A tryptophan on a strand of the L,D-TPase catalytic domain-containing protein from Pseudomonadota offers its broad ring to a 64-residue minibinder. All structures and binding outcomes described here come from computation rather than measurement.

Target sequence: MHVSVDEQSLTLYDQRGLPQKRYTVSTAKNGVGERVNSYQTPRGWHRVCERIGDDVAADTIIYRRKVTPWKYTPQLAAENPDKDWILTRILWLCGMEPGKNQGGEVDSYDRAIYIHGAGQHVPFGTPTSRGCVRMRNEDVIELYNLTANGIDVLISEEN

Starting binder: ADEFLEQIQVGAERSPRNAGMLVMLLERQARKGKLRSPPARRLLAALKARLQRNVAEEDREAAQ

A model of the two together, with the target as the first chain:
């Protein structure tokens, strides 16, 4: 799949290069970058190496990589305006380019860079995350069901 | 632009399965007037050849 930061899009392609699905996303407010603590979305080749949220209902809060009994609500978001809620599904990214997005201070997996569900308050199409690739809950459920572990993910600025 | 071409080259080396997506991405850049240099055209031709081989292999497997 391909994440374009400039377009704020995630596109799922088949093996022949035809787009199967295209989603609007929200990536990092601080733009692109690979370093730990940058709050930036890392570039380059990744893979989905872990997935969390099998059969979980939309808006279910995932905390410290564990499914909780709690649901996201607009009131909860209003009471916690700076919180970046992780909802519904996690697709956890591993960097595949040693020294660029894998290893040391530039490891996307250790930085906890996810593709994940987010609340309706998120302005999808505008980069406002802390580094993750945020999706509408319905979109991340569909993506999760259409993909498996080991799928290659390119993150680039260009479309 | 040069970084994006390099990302495409890395993807081509990682897996033959990426050929279809990478052809699409290069062709989109070419339609925008970008990545039309001789190295980019050679990479596109190599990726198209890889894609054609992948399709032929799938057709053989489906016929079994």
């Amino acid at each position: 799949m391909h994440v374009s930061v400039d377009e704020q899009s995630l596109t799922l392609y088949d093996q022949r290069g035809l787009p199967q699905k295209r989603y609007t996303v929200s990536t990092a407010k601080n733009g692109v970058g690979e370093r730990v603590n940058s709050y930036q979305t890392p570039r380059g080749w990744h893979r989905v190496c872990e997935r969390i949220g099998d059969d979980v209902a939309a808006d279910t809060i995932i905390y410290r990589r564990k499914v909780t009994p709690w649901k996201y609500t607009p009131q909860l978001a209003a009471e916690n305006p700076d919180k970046d809620w992780i909802l519904t599904r996690i697709l956890w990214l591993c960097g595949m380019e040693p020294g660029k997005n894998q290893g040391g201070e530039v490891d996307s997996y250790d930085r906890a860079i996810y593709i994940h569900g987010a609340g309706q308050h998120v302005p999808f199409g505008t980069p406002t995350s802390r580094g993750c690739v945020r999706m509408r809950n319905e979109d991340v459920i569909e993506l999760y069901n259409l993909t498996a572990n080991g799928i290659d993910v390119l993150i680039s600025e260009e479309n | 632009a040069d970084e994006f071409l390099e990302q495409i080259q890395v993807g081509a080396e990682r897996s033959p399965r990426n050929a279809g997506m990478l052809v699409m991405l290069l062709e989109r850049q070419a339609r925008k007037g970008k990545l039309r240099s001789p190295p980019a055209r050679r990479l596109l031709a190599a990726l198209k050849a890889r894609l054609q081989r992948n399709v032929a292999e799938e057709d053989r497997e489906a016929a079994q």

That tryptophan, Trp45, meets the binder's first two helices. Helix 1 also lies against the target's C-terminal residues, helix 2 covers its His2 and Tyr13, and helix 3 reaches a target loop at Arg16. Each mutant is made by editing the best design so far, initially the starting binder.

The binder bearing R17F is predicted to underperform the starting design. Neither arginine nor phenylalanine makes a lasting contact with the target from this loop position, so the contacts leave the decline unexplained.

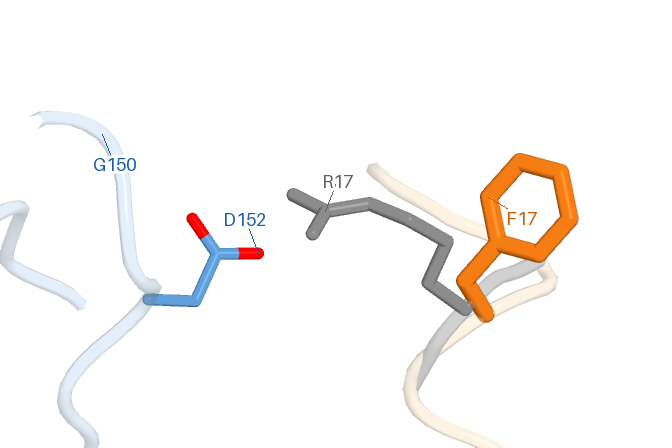
R17F near target Gly150 and Asp152, with the old side chain gray, the new one orange and target residues blue. Each close-up shows one of several predicted models, with close polar atoms joined by dashes; the discussion ignores those that don't recur across predictions.

Versus the starting design, the L25M mutant is expected to be the weaker binder. Leucine in helix 2 rests against target His2, and methionine reaches Leu154 as well. However, binder Ala1 loses its hydrogen bond to target Glu158, and binder Glu3 its salt bridge to Arg43. The longer side chain may shift how the binder sits.

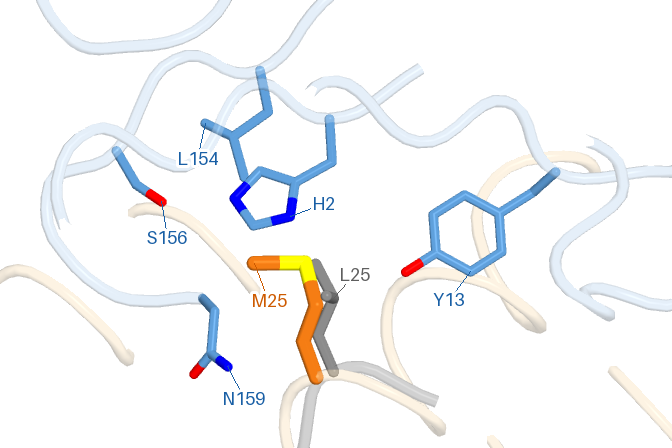
L25M beside target His2, Tyr13 and Leu154.

When F4W and R14Q are introduced into helix 1, predicted binding declines sharply. Binder Phe4 fits against target Ser156, Glu158 and Asn159, whereas tryptophan only grazes Glu158. Binder Gln14 replaces arginine's packing against target Trp45 and Met96 with a hydrogen bond to the Met96 backbone. Hydrogen bonds from binder Ala1 and Gln7 also disappear. The larger ring may fit poorly, though the two edits are not separated here.

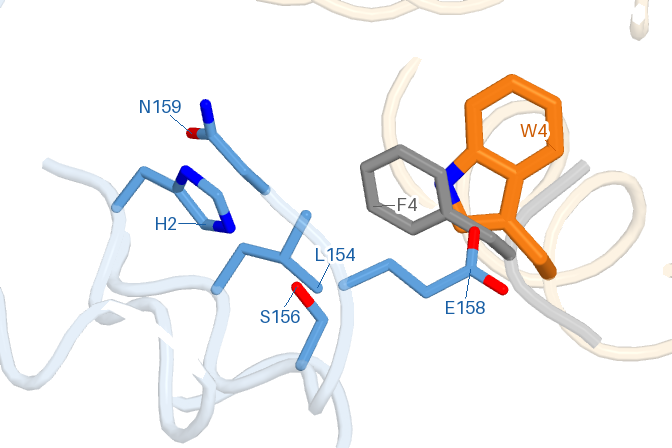
F4W beside target Ser156, Glu158 and Asn159.

The modelled grip of the mutant with M24H and E61A is no tighter or looser than before. In helix 2, histidine keeps methionine's contact with target Tyr13 and adds Pro19, while position 61 in helix 3 engages the target in neither form. An added contact need not bring an advantage.

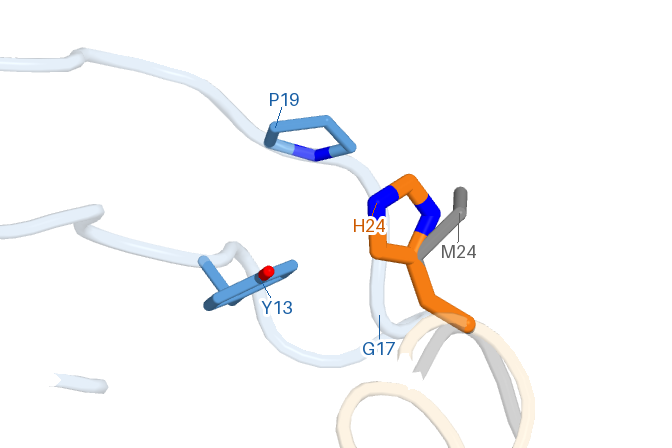
M24H beside target Tyr13, Gly17 and Pro19.

In comparison to the starting design, the binder carrying R14D shows essentially no change in predicted affinity. Aspartate gives up arginine's contacts with target Trp45 and Met96, while binder Arg17 gains a salt bridge to target Asp152. Binder Arg14 may contribute little, or the new ion pair may compensate.

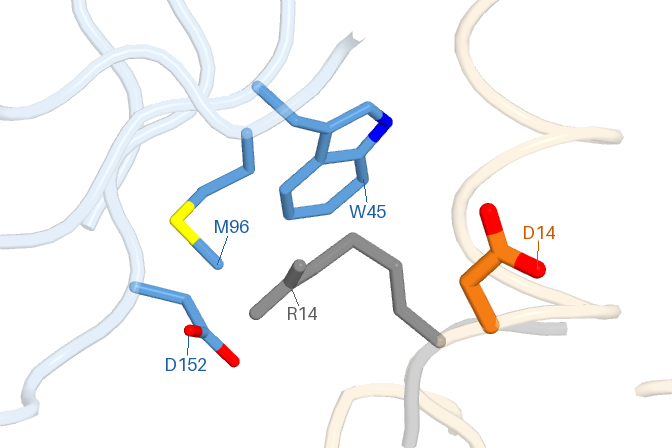
R14D with target Trp45, Met96 and Asp152.

The binder bearing E6D and M24D is expected to underperform the starting design. Position 6 in helix 1 stays out of contact. Binder Asp24 still lies against target Tyr13 and adds a hydrogen bond to it, but bonds to target Glu158 and Ile155 are lost elsewhere. A carboxylate is costly to strip of water and may suit this aromatic surface poorly, although E6D could share the blame.

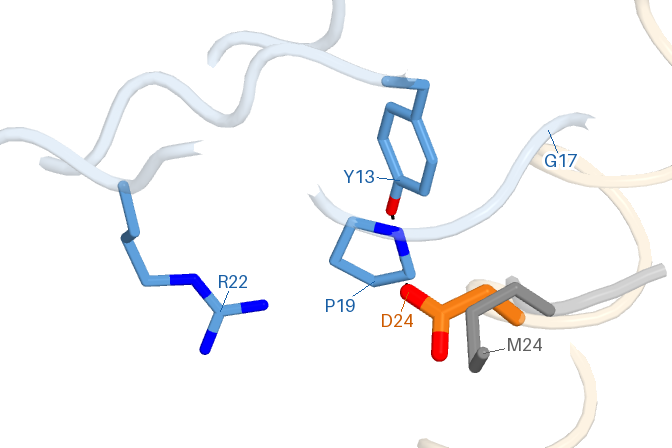
M24D with target Tyr13, Pro19 and Arg22.

Versus the starting design, the mutant with A1S and E58L is predicted to be the stronger binder. At the binder's N-terminus, serine keeps the backbone hydrogen bond to target Glu158 and adds one through its side chain. In helix 3, Leu58 trades glutamate's salt bridge with target Arg16 for packing against Gln15. Either change could supply the gain, and both are carried forward in the best design so far.

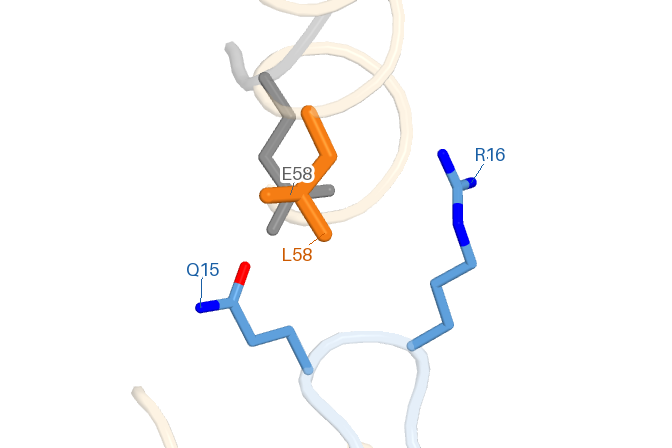
E58L beside target Gln15 and Arg16.

When V10K and G20T are introduced into that design, computed binding falls steeply. Binder Val10 in helix 1 had rested against target Trp45 and Glu97, and Gly20 in helix 2 had just brushed target Gly17. The mutant cannot be placed reliably, so its contacts are unknown. A charge beside the tryptophan or crowding at the former glycine could each be responsible.

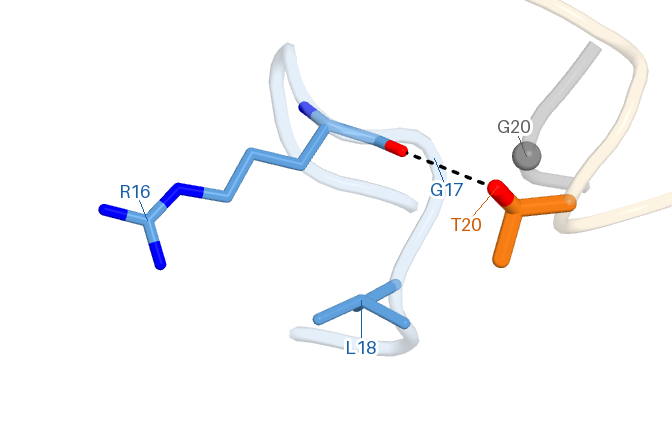
G20T with target Arg16, Gly17 and Leu18.

With A45V and D59A, the binder's predicted grip is looser than before. Both lie in helix 3, where position 45 has no persistent partner either way. Removing binder Asp59 breaks a salt bridge to target Arg16, and binder Val55 loses hold of the same arginine. The acid plausibly keeps that flexible side chain in place, though an effect of A45V cannot be excluded.

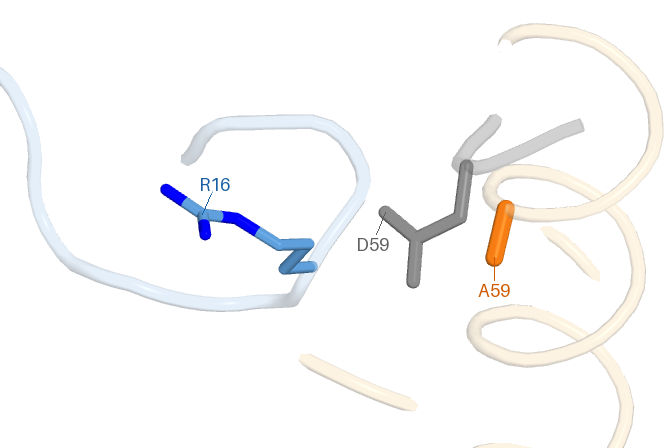
D59A with target Arg16.

In comparison to the best design so far, the binder carrying F4N and L51E shows a large loss of predicted affinity. Asparagine keeps none of phenylalanine's contacts with the target's C-terminal residues, and nearby binder Ser1 and Glu3 release target Glu158 and Arg43. In helix 3, Glu51 only skims target Arg16, where leucine had packed. Together with the earlier tryptophan mutant, this suggests that position 4 needs a ring of the proper size, although both mutants carry a second edit.

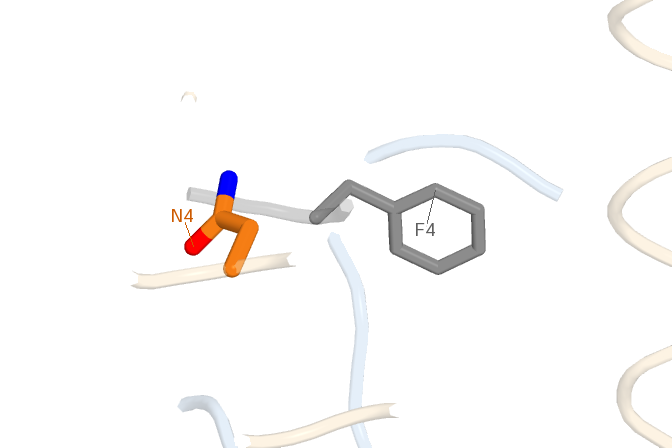
F4N, with the old binder laid onto the new pose and no target residue close enough to be drawn.

The binder bearing M21R and K32L is predicted to fall far short of the best design so far. In helix 2, Met21 had nestled among target Met1, His2, Tyr13 and Trp45, and Lys32 had hydrogen-bonded to target Asn159. No dependable arrangement emerges for the mutant. Burying arginine in that largely nonpolar cluster is a likely cost, and losing the lysine may add to it.

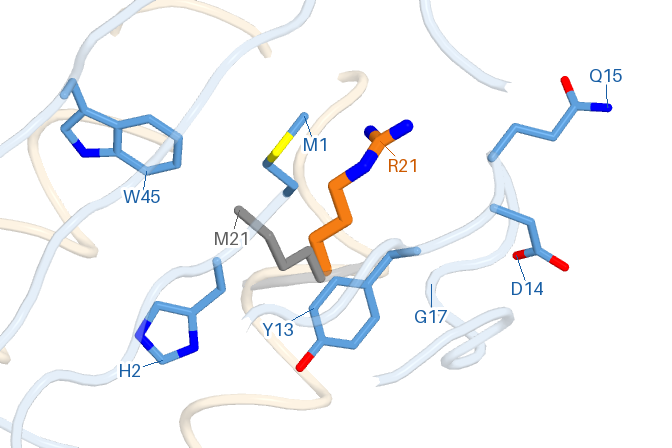
M21R with target Met1, His2, Tyr13 and Trp45.

Versus the best design so far, the mutant with I8V and L58Q is predicted to be the weaker binder. Neither residue at position 8 in helix 1 holds the target. Binder Gln58 makes only glancing contact with target Gln15, against which leucine had rested, and binder Ser1 loses its backbone bond to Glu158. This is consistent with useful nonpolar packing at position 58, though I8V might act within the binder.

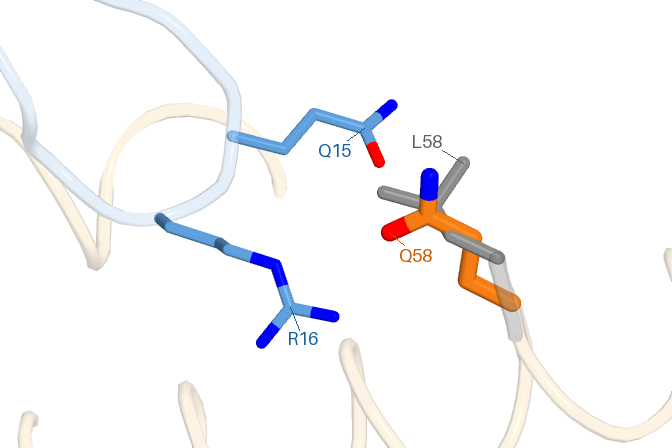
L58Q beside target Gln15 and Arg16.

When Q7I is introduced into helix 1, predicted binding holds steady. Isoleucine retains the backbone hydrogen bond to target Trp45 and the contact with Leu154. It gives up glutamine's bond to the target's Ile155 backbone but leans against Trp45, so nonpolar contact may offset the polar loss. The edit is not kept.

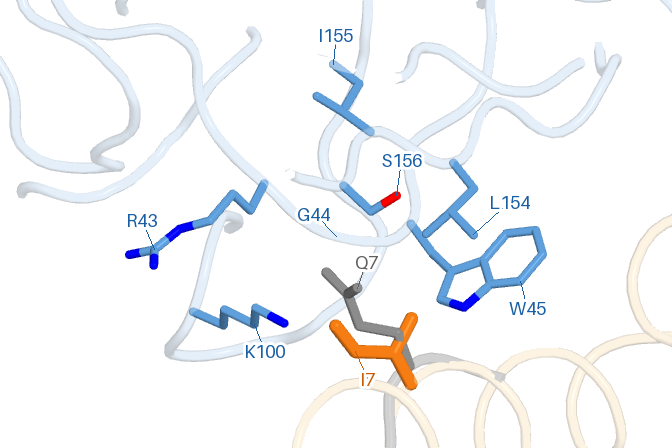
Q7I among target Trp45, Leu154, Ile155 and Ser156.

With R14Q and M24Y, the binder's modelled grip is tighter than before. Binder Tyr24 spans target Tyr13 and Pro19, where methionine met only Tyr13. Binder Gln14 loses arginine's hydrogen bond and packing at target Met96, and merely skirts Trp45, Met96 and Glu97. Tyrosine's broad ring may cover its patch better than histidine, which reached the same residues without benefit, but the credit belongs to the pair. Both edits are carried forward.

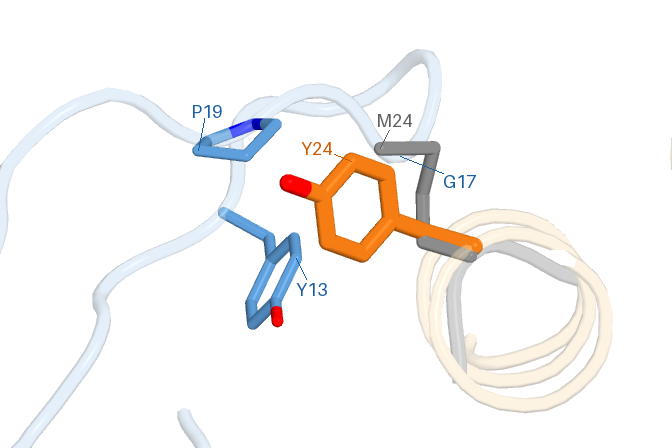
M24Y beside target Tyr13, Gly17 and Pro19.

In comparison to this new design, the binder carrying Y24N shows a loss of computed affinity. Asparagine stays against target Tyr13 and hydrogen-bonds to it, but no longer reaches Pro19. This single edit isolates position 24 and echoes the aspartate mutant: a hydrogen bond from a short polar side chain seems a poor substitute for broad packing.

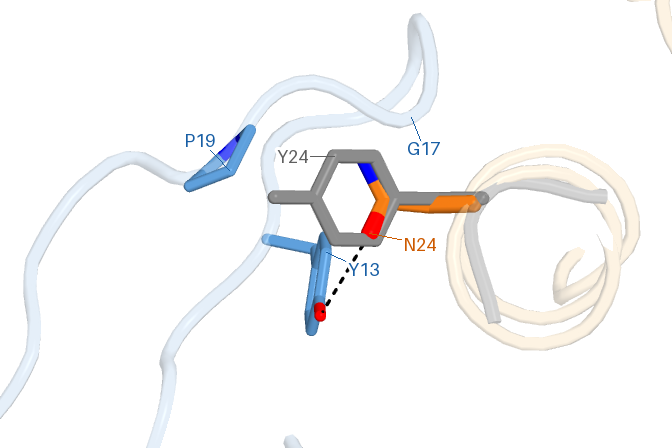
Y24N beside target Tyr13, Gly17 and Pro19.

The binder bearing S15F is predicted to outperform the best design so far. In the loop after helix 1, serine had hydrogen-bonded to target Asp152, whereas phenylalanine settles against target Trp45 and Met96. Binder Arg17 also gains a bond to the target's Gly150 backbone, and binder Glu3 lies against Arg43. Covering the tryptophan and methionine with a hydrophobic ring apparently outweighs the lost bond, and the edit is kept.

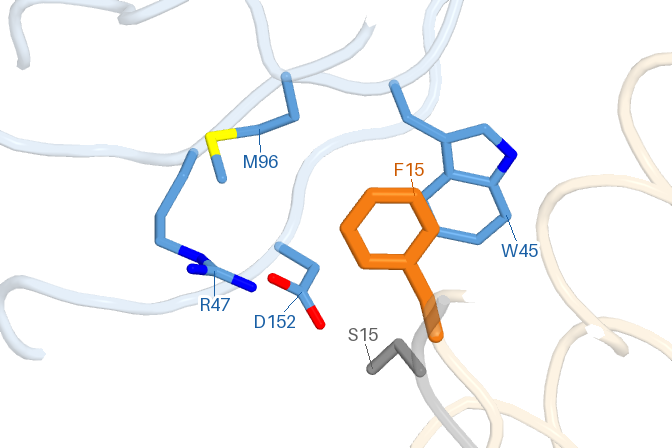
S15F with target Trp45, Arg47, Met96 and Asp152.

The best design overall combines A1S, R14Q, S15F, M24Y and E58L. It has a confidently modelled interface and is predicted to bind far better than the start.

Final binder: SDEFLEQIQVGAEQFPRNAGMLVYLLERQARKGKLRSPPARRLLAALKARLQRNVAELDREAAQ

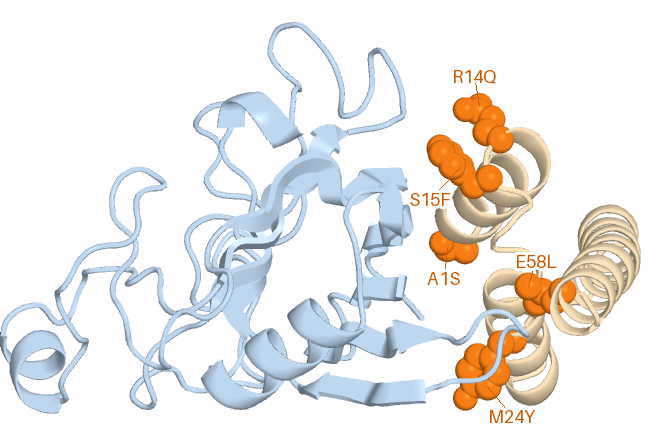
The whole final complex, with the target pale blue, the binder pale orange and side chains that differ from the start as orange spheres.

The predictions favor a binder that surrounds target Trp45 with nonpolar side chains, here Val10, Phe15, Met21 and Leu22. On either side, they favor phenylalanine at binder position 4 against the target's C-terminal residues, tyrosine at 24 across target Tyr13 and Pro19, and leucine at 25 against target His2. At the edges, the preferred design pairs binder Ser1 with target Glu158, Leu58 with target Gln15, and Asp59 with target Arg16. Binder position 7 accepts glutamine or isoleucine, and position 14 tolerates even a reversal of charge.

The predictions argue against short polar side chains at binder position 24, methionine at 25 and phenylalanine at 17. With less certainty, because the evidence comes from paired edits, they also argue against positive charge at 10 or 21, a bulkier ring or small polar residue at 4, and removal of the acid at 59.